Mutating a minibinder against sporulation protein Cse60

The target is sporulation protein Cse60 from Paenibacillus wynnii.

Target sequence: MAKVKIFVGENTGSVEEDINEFINGDEVGSVIDIKYSAAITTVTDSHNIEDPYCVFTALVYYTEKVESDFHFG

Starting binder: SPETVAVEIELPEELEEEFLEYALAAQEVMLTAPKKGPSREELLKILKKAGPKSPEEFKAFLKEHPAPPAVIAKVLAAFIDILKAKKQ

Folding the sequences together gives this model.
Amino acid sequence: MAKVKIFVGENTGSVEEDINEFINGDEVGSVIDIKYSAAITTVTDSHNIEDPYCVFTALVYYTEKVESDFHFG
Amino acid sequence: SPETVAVEIELPEELEEEFLEYALAAQEVMLTAPKKGPSREELLKILKKAGPKSPEEFKAFLKEHPAPPAVIAKVLAAFIDILKAKKQ
Repeated sequence: MAKVKIFVGENTGSVEEDINEFINGDEVGSVIDIKYSAAITTVTDSHNIEDPYCVFTALVYYTEKVESDFHFG
Repeated sequence: SPETVAVEIELPEELEEEFLEYALAAQEVMLTAPKKGPSREELLKILKKAGPKSPEEFKAFLKEHPAPPAVIAKVLAAFIDILKAKKQ
């Protein structure tokens, strides 16, 4: 069964670390695709001052790891 | 890590390609999304009333109701249930 996991954060290192931990974990069988995007954007605070911040987003499209690793017969 | 928000979405076979288009639309809006905005519950309430019927309508909805990127991700994850209900 195909699944999608979406990661969002303001720090590229943290997002990449979480993705790597996930794709190497027990849930993921095959990674079909990763859509990774980043932008520096501006926000306006309560004093109308524009502040930059980074937005990192990743869409990991994958299949679950199957239980065929165990052979009972 | 605690500063990264992650949401997981099961893709029903009949909605797989359609939902990916919604997900890509949401991802695009996340790149210009504000740091502050409505909560997940507030945005979902408005989304259910708006009833978008296409990825373009969903993108327009997200632009009309600016929300933080993490809230958009959580709303997208809840939106799959709305799409499932429309197919039944």

All structures and binding effects described here are computed, and none is measured.

Step 1. The mutation p.Glu16Phe replaces a glutamate in the binder's first helix that touches target Ala2 and Tyr61 and hydrogen-bonds to the latter. Applied to the starting design, our baseline, it yields a looser predicted binder. Phenylalanine rests on target Val4 instead, and binder Leu11 loses its backbone hydrogen bond to target Ala2. The new hydrophobic contact probably cannot repay two lost hydrogen bonds.

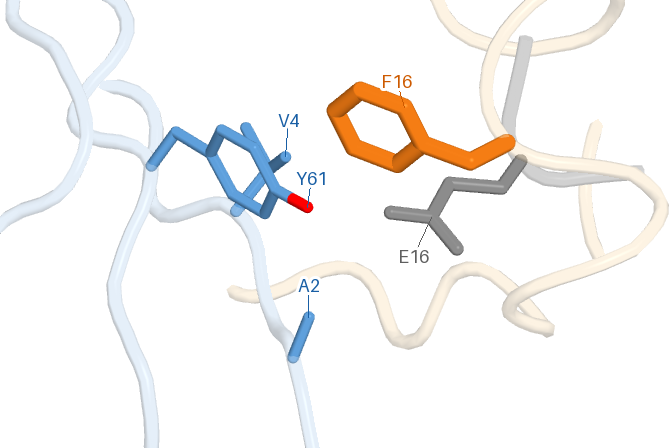
The p.Glu16Phe site with target Ala2, Val4 and Tyr61, showing the old side chain in gray, the new one in orange and target residues in blue. Throughout, dashed lines are the polar contacts of just the one model drawn; only those that persist from model to model count as bonds in the text.

Step 2. In the binder's strand, p.Glu10Asp shortens a side chain that lies against target Met1 and Lys3 and forms a salt bridge with that lysine. For this variant, binding probably improves, and it becomes the baseline. Aspartate keeps the salt bridge and the Met1 contact. A shorter side chain has less freedom to lose on binding, but the contacts themselves do not explain the gain.

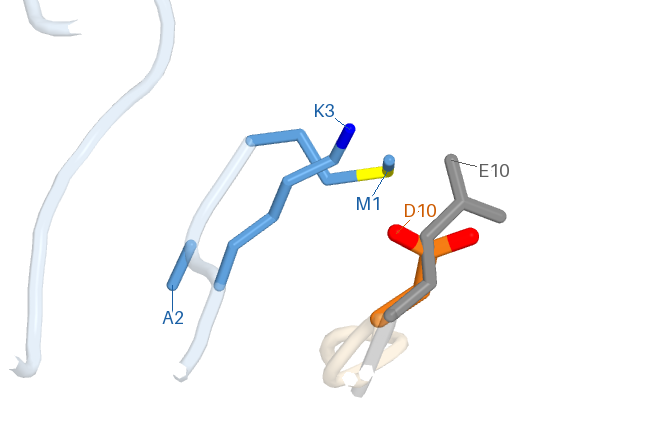
The p.Glu10Asp site with target Met1, Ala2 and Lys3.

Step 3. The mutation p.Gln27Leu removes a first-helix amide that hydrogen-bonds to the backbone of target Lys35 and touches target Thr57. Its predicted classification is affinity-neutral, so the baseline stays. Leucine cannot make that bond but meets target Leu59, while binder Met30 picks up Thr57. Gains and losses seem to balance.

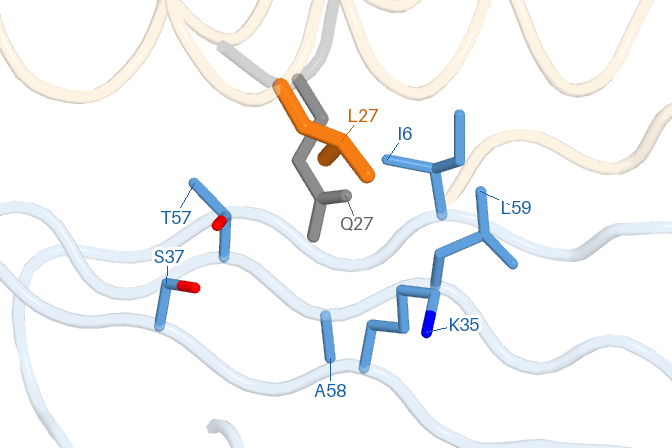
The p.Gln27Leu site with target Lys35, Thr57 and Leu59.

Step 4. Also in the first helix, p.Leu20Phe enlarges a residue that sits against target Leu59. It yields a much looser predicted binder and is dropped. The ring reaches target Val4, Lys35 and Tyr61, yet more contacts need not mean a better fit. It may be too bulky for the space between helix and target sheet.

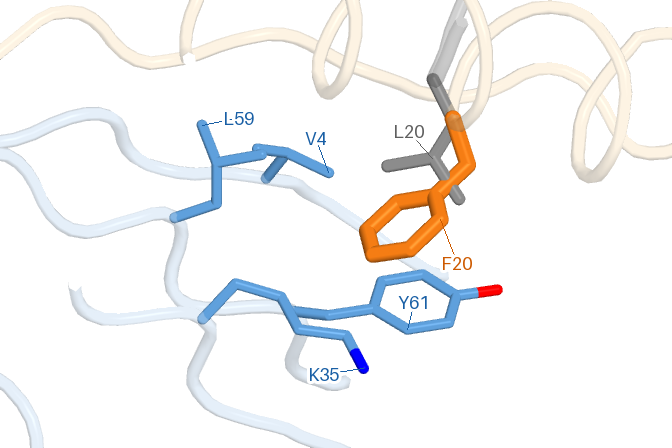
The p.Leu20Phe site with target Val4, Lys35, Leu59 and Tyr61.

Step 5. Here p.Glu8Tyr comes with p.Ala70Ser. Binder Glu8, in the strand, forms a salt bridge with target Lys3 and a hydrogen bond with Tyr62, but lies near the like charges of target Glu27 and Glu64. Binder Ala70, in the fourth helix, only grazes target Val8. Binding probably improves, and both mutations enter the baseline. Tyr8 lies against target Lys5, Phe22 and Glu27, hydrogen-bonding to Lys5 and Glu27, while Ser70 remains peripheral. Trading repulsion for aromatic packing is a plausible cause, though this step cannot separate the two mutations.

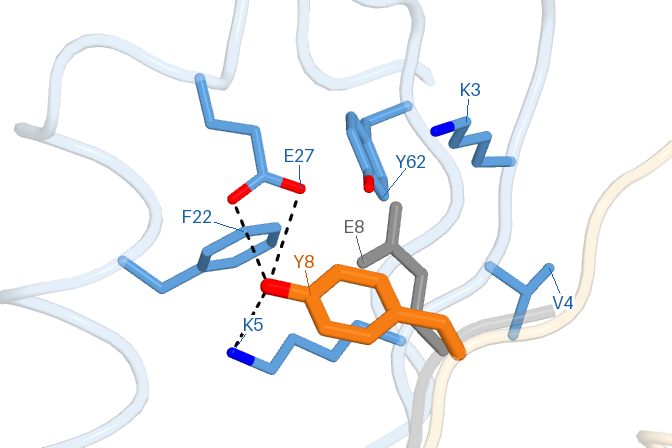
The p.Glu8Tyr site with target Lys3, Lys5, Phe22, Glu27 and Tyr62.

Step 6. The mutation p.Tyr8Val removes the ring that spans target Lys5, Phe22 and Glu27. It is classified as affinity-reducing in the prediction and is not kept. Valine reaches only Lys5. It suits strands and is uncharged, so the loss suggests that this site rewards the ring's reach as well.

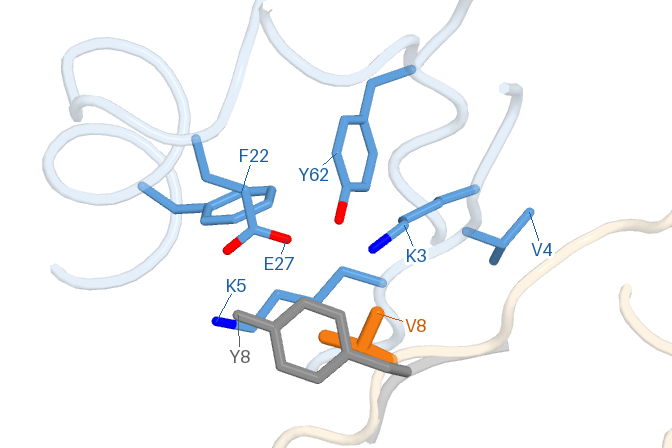
The p.Tyr8Val site with target Lys5, Phe22 and Glu27.

Step 7. Next, p.Pro2Asn accompanies p.Gln27Asp. Binder Pro2, in the opening loop, touches target Glu10 and Asn11, while binder Gln27 bonds to the target's Lys35 backbone and touches Thr57 and Leu59. The pair yields a much looser predicted binder and is discarded. The complex is too uncertain for new contacts to be read. A short, charged aspartate may sit badly beside Leu59, but either mutation could be responsible.

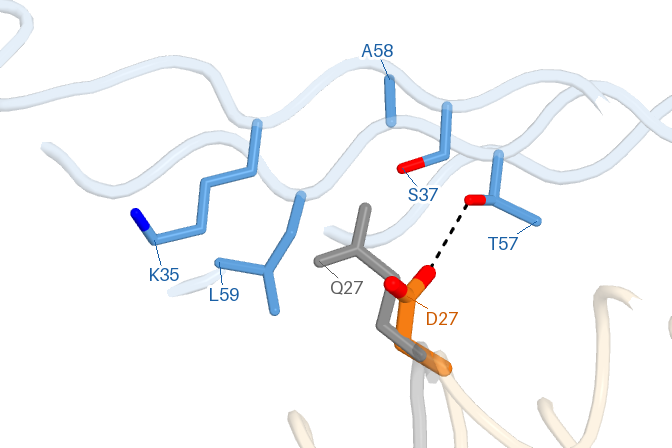
The p.Gln27Asp site with target Lys35, Thr57 and Leu59.

Step 8. The mutations are p.Lys35Arg and p.Lys45Ala. Binder Lys35 lies in a loop against target Val43 and Tyr53, while binder Lys45, in the second helix, has no lasting target contact. Binding probably persists unchanged, and the baseline stands. Arginine keeps Tyr53 but not Val43, and Ala45 stays clear of the target. Either long, basic side chain can apparently lie against the tyrosine.

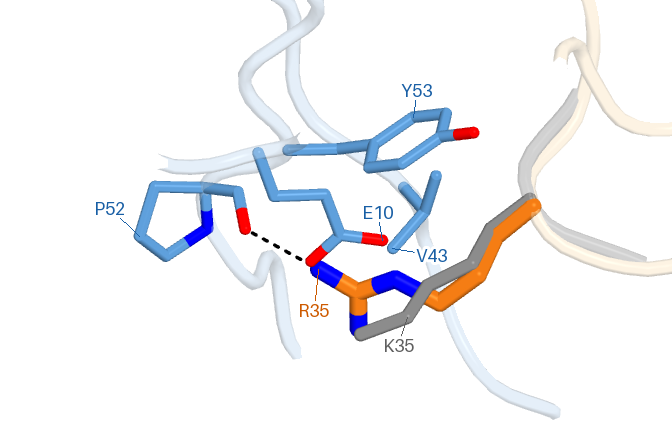
The p.Lys35Arg site with target Val43 and Tyr53.

Step 9. In the fourth helix, p.Val75Gly strips a side chain with no regular target partner. The predicted classification is affinity-neutral, and the baseline keeps valine. Glycine finds no partner either, which likely explains the result, although it generally destabilizes helices.

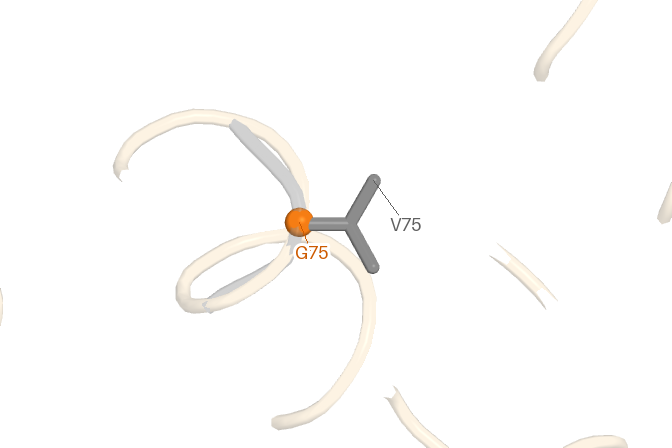
The p.Val75Gly site, with no target residue near enough to draw.

Step 10. The mutation p.Tyr8Phe removes the hydroxyl from the residue that hydrogen-bonds to target Lys5 and Glu27 and touches Phe22. It yields a binder predicted to be equivalent to the baseline, so tyrosine stays. Phenylalanine loses both bonds but still covers all three residues. The ring therefore seems to matter more than its hydroxyl.

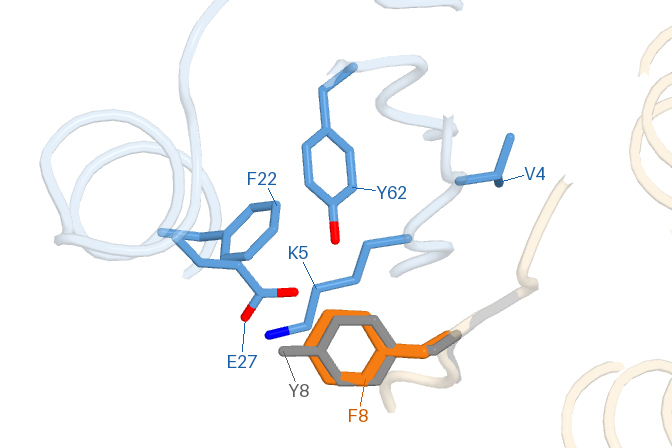
The p.Tyr8Phe site with target Lys5, Phe22 and Glu27.

Step 11. Now p.Lys35Arg, at the loop position touching target Val43 and Tyr53, is paired with p.Ile46Arg, a second-helix site without steady target contact. Binding probably stays as it is, and neither is adopted. Arg35 keeps Tyr53 and adds a salt bridge to target Asp51 and a hydrogen bond to the Pro52 backbone, while Arg46 engages nothing. Such polar contacts may gain little because they compete with water.

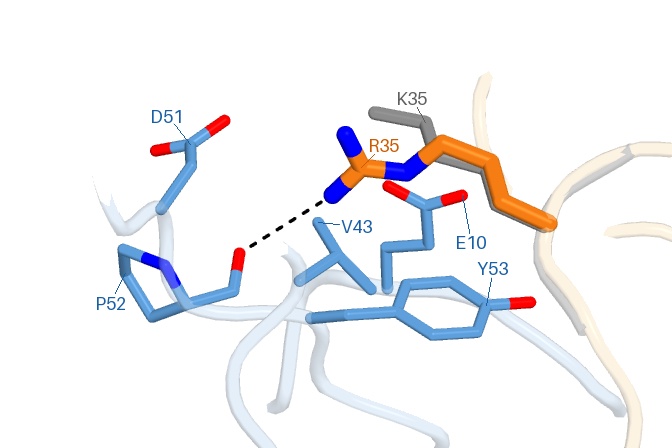
The p.Lys35Arg site with target Asp51, Pro52 and Tyr53.

Step 12. The mutation p.Tyr8Glu replaces the ring on target Lys5, Phe22 and Glu27, and comes with p.Ile46Arg, away from the interface. The prediction classes the pair as affinity-reducing, and it is dropped. Glu8 regains target Lys3 and Tyr62, but again lies near the negative Glu27. Since Arg46 is tolerated in step 11, position 8 is the likelier cause.

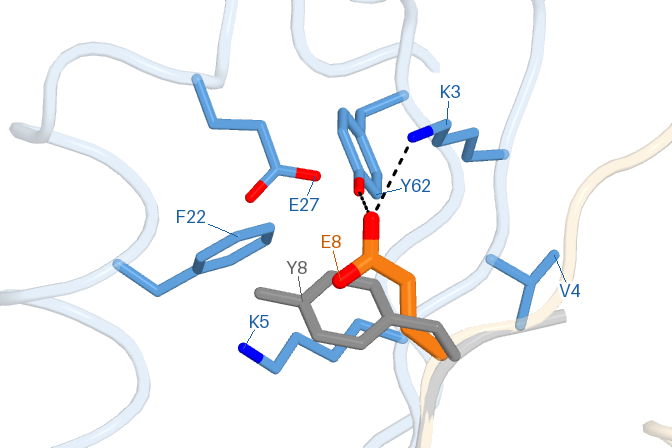
The p.Tyr8Glu site with target Lys3, Phe22, Glu27 and Tyr62.

Step 13. In the strand, p.Asp10Phe replaces the salt-bridge partner of target Lys3. It yields a much looser predicted binder and is not retained. Phenylalanine lies against Lys3 without pairing with its charge, and neighboring binder Leu11 loses its packing on target Ala2 and Lys3. A bulky nonpolar ring may unsettle this end of the strand.

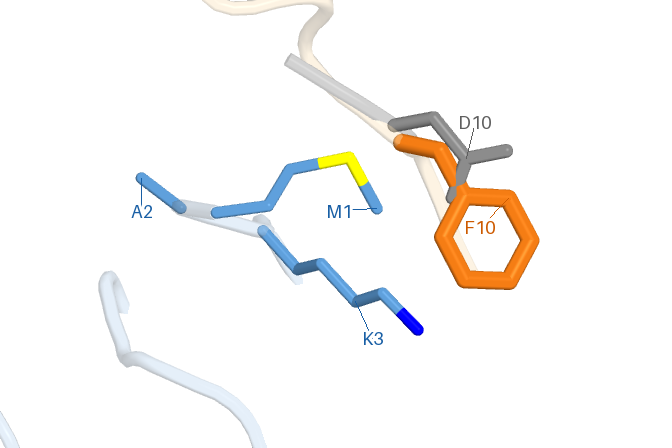
The p.Asp10Phe site with target Met1, Ala2 and Lys3.

Step 14. Here p.Phe19Leu, at a first-helix site with no persistent target contact, joins p.Lys35Arg, where lysine touches target Val43 and Tyr53. Binding is probably unaffected, and the baseline holds. Leu19 stays out of the interface, while Arg35 keeps Tyr53 and now pairs with target Glu10. Its changing partners suggest a mobile side chain.

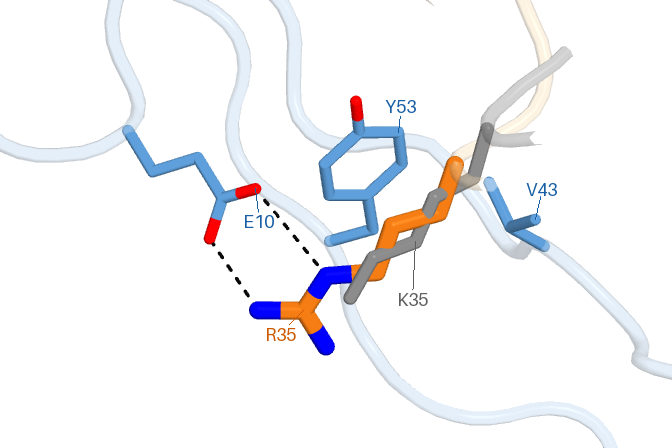
The p.Lys35Arg site with target Glu10, Val43 and Tyr53.

Step 15. This step combines p.Tyr8Glu, removing the ring from target Lys5, Phe22 and Glu27, with p.Lys45Ala, outside the interface. The predicted classification is strongly affinity-reducing, so both are left behind. Glu8 bonds to target Lys3 and Tyr62 and touches Lys5, but loses Phe22 and faces Glu27's like charge. That probably drives the loss, though the contacts do not show why it exceeds that of step 12.

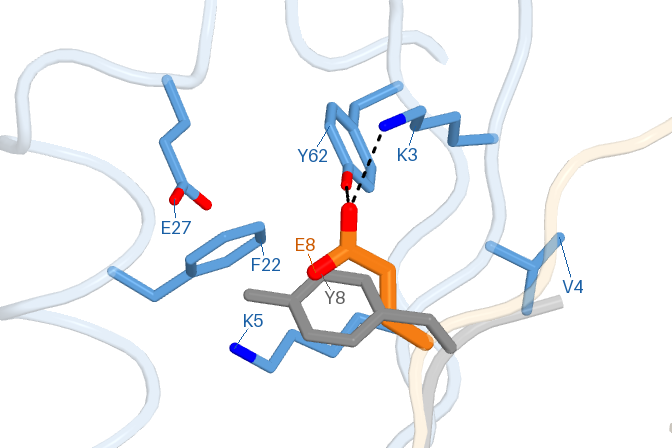
The p.Tyr8Glu site with target Lys3, Lys5, Glu27 and Tyr62.

Step 16. On its own, p.Lys35Arg changes only the loop residue touching target Val43 and Tyr53. It yields a predicted equivalent of the baseline, which keeps lysine. Arginine again lies on Tyr53 and forms a salt bridge with target Glu10, which appears to bring no net benefit.

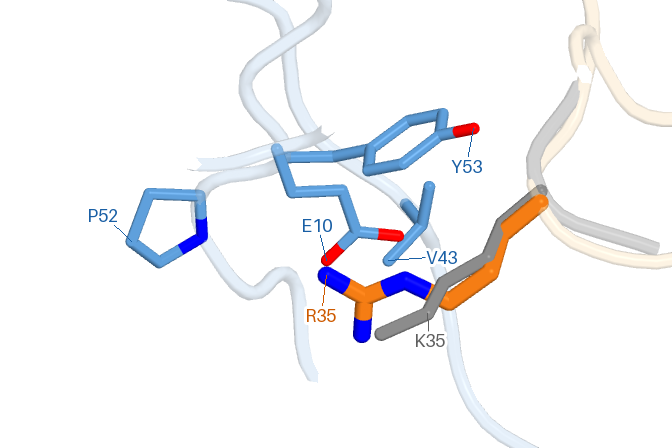
The p.Lys35Arg site with target Glu10, Val43 and Tyr53.

Step 17. The mutation p.Gln27Leu returns on the current baseline, where glutamine bonds to the target's Lys35 backbone and touches Thr57 and Leu59. Binding probably deteriorates sharply, so glutamine stays. Leucine keeps the packing but not the bond. Binder Leu24 also loses target Leu59, Met30 loses target Ile6, and Tyr8 loses its bond to target Glu27. The mutation is neutral in step 3, so its cost seems to depend on the surrounding design, perhaps because Leu59 is now a contact that glutamine already supplies.

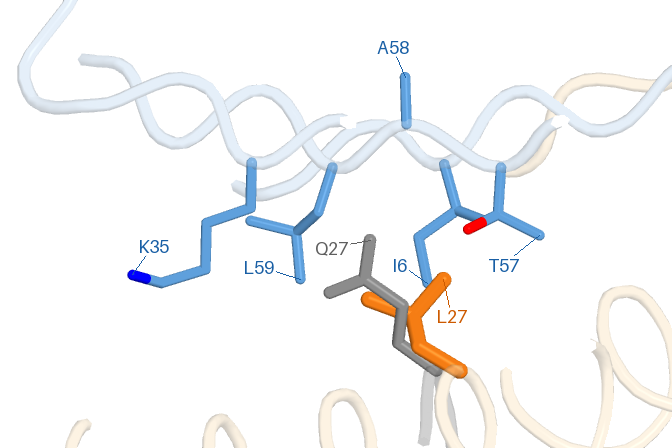
The p.Gln27Leu site with target Ile6, Lys35, Thr57 and Leu59.

Step 18. Here p.Lys35Arg, beside target Val43 and Tyr53, comes with p.Phe79Tyr, at a fourth-helix site lacking stable target contact. The pair is predicted to be affinity-neutral and is not carried forward. Arg35 engages target Glu10, Tyr53 and the Pro52 backbone, while Tyr79 finds no partner. Extra polar contacts at this loop again seem to count for little.

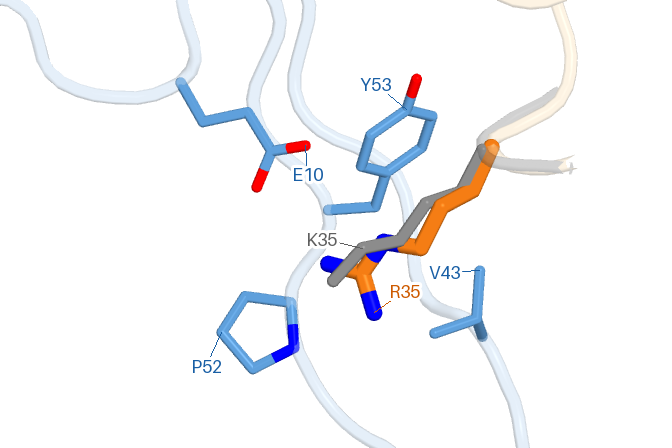
The p.Lys35Arg site with target Glu10, Pro52 and Tyr53.

Step 19. The mutation p.Asp10Glu lengthens the salt-bridge partner of target Lys3, and p.Lys48Gln alters a second-helix residue with no consistent target contact. Together they yield a binder predicted to match the baseline, which stays. Glu10 of the binder touches target Met1 without the salt bridge, and Gln48 remains uninvolved. The bridge thus seems dispensable, and aspartate's advantage in step 2 may depend on context.

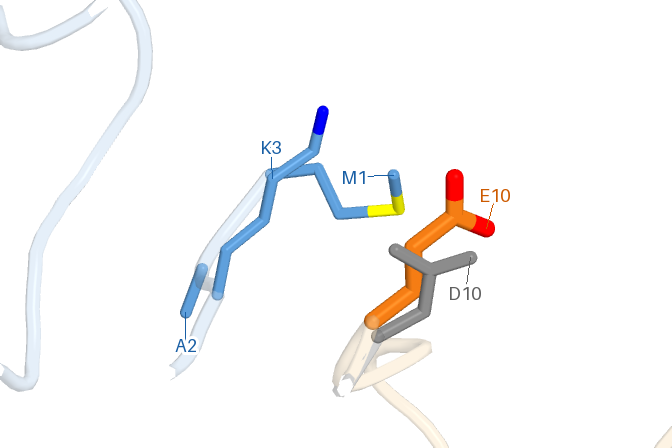
The p.Asp10Glu site with target Met1, Ala2 and Lys3.

The best design is the one from step 5, carrying p.Glu8Tyr, p.Glu10Asp and p.Ala70Ser. It is predicted to bind far better than the start, with a confidently modelled interface.

Final binder: SPETVAVYIDLPEELEEEFLEYALAAQEVMLTAPKKGPSREELLKILKKAGPKSPEEFKAFLKEHPAPPSVIAKVLAAFIDILKAKKQ

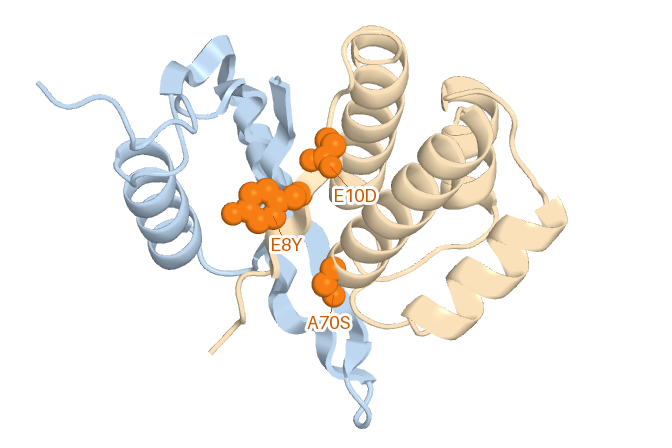
The final complex, with the target in pale blue, the binder in pale orange and side chains that differ from the start as orange spheres.

The predictions favor a binder that pairs with the target's first strand, with backbone bonds from binder Val5, Val7, Ile9 and Leu11 to target Val8, Ile6, Val4 and Ala2. Along that strand, they favor tyrosine or phenylalanine at position 8, covering target Lys5, Phe22 and Glu27, and an acidic residue at position 10, near target Lys3.

In the first helix, they favor Glu16 bonding to target Tyr61, leucine at position 20, and Gln27 reaching the target's Lys35 backbone. Binder Leu24, Met30 and Leu31 supply nonpolar packing on the target's sheet, though no step tests them. Position 35 takes lysine or arginine against target Tyr53.

The predictions disfavor valine or glutamate at position 8, phenylalanine at 10, 16 or 20, and, in the final design, leucine at 27. Added salt bridges at position 35 bring no predicted gain.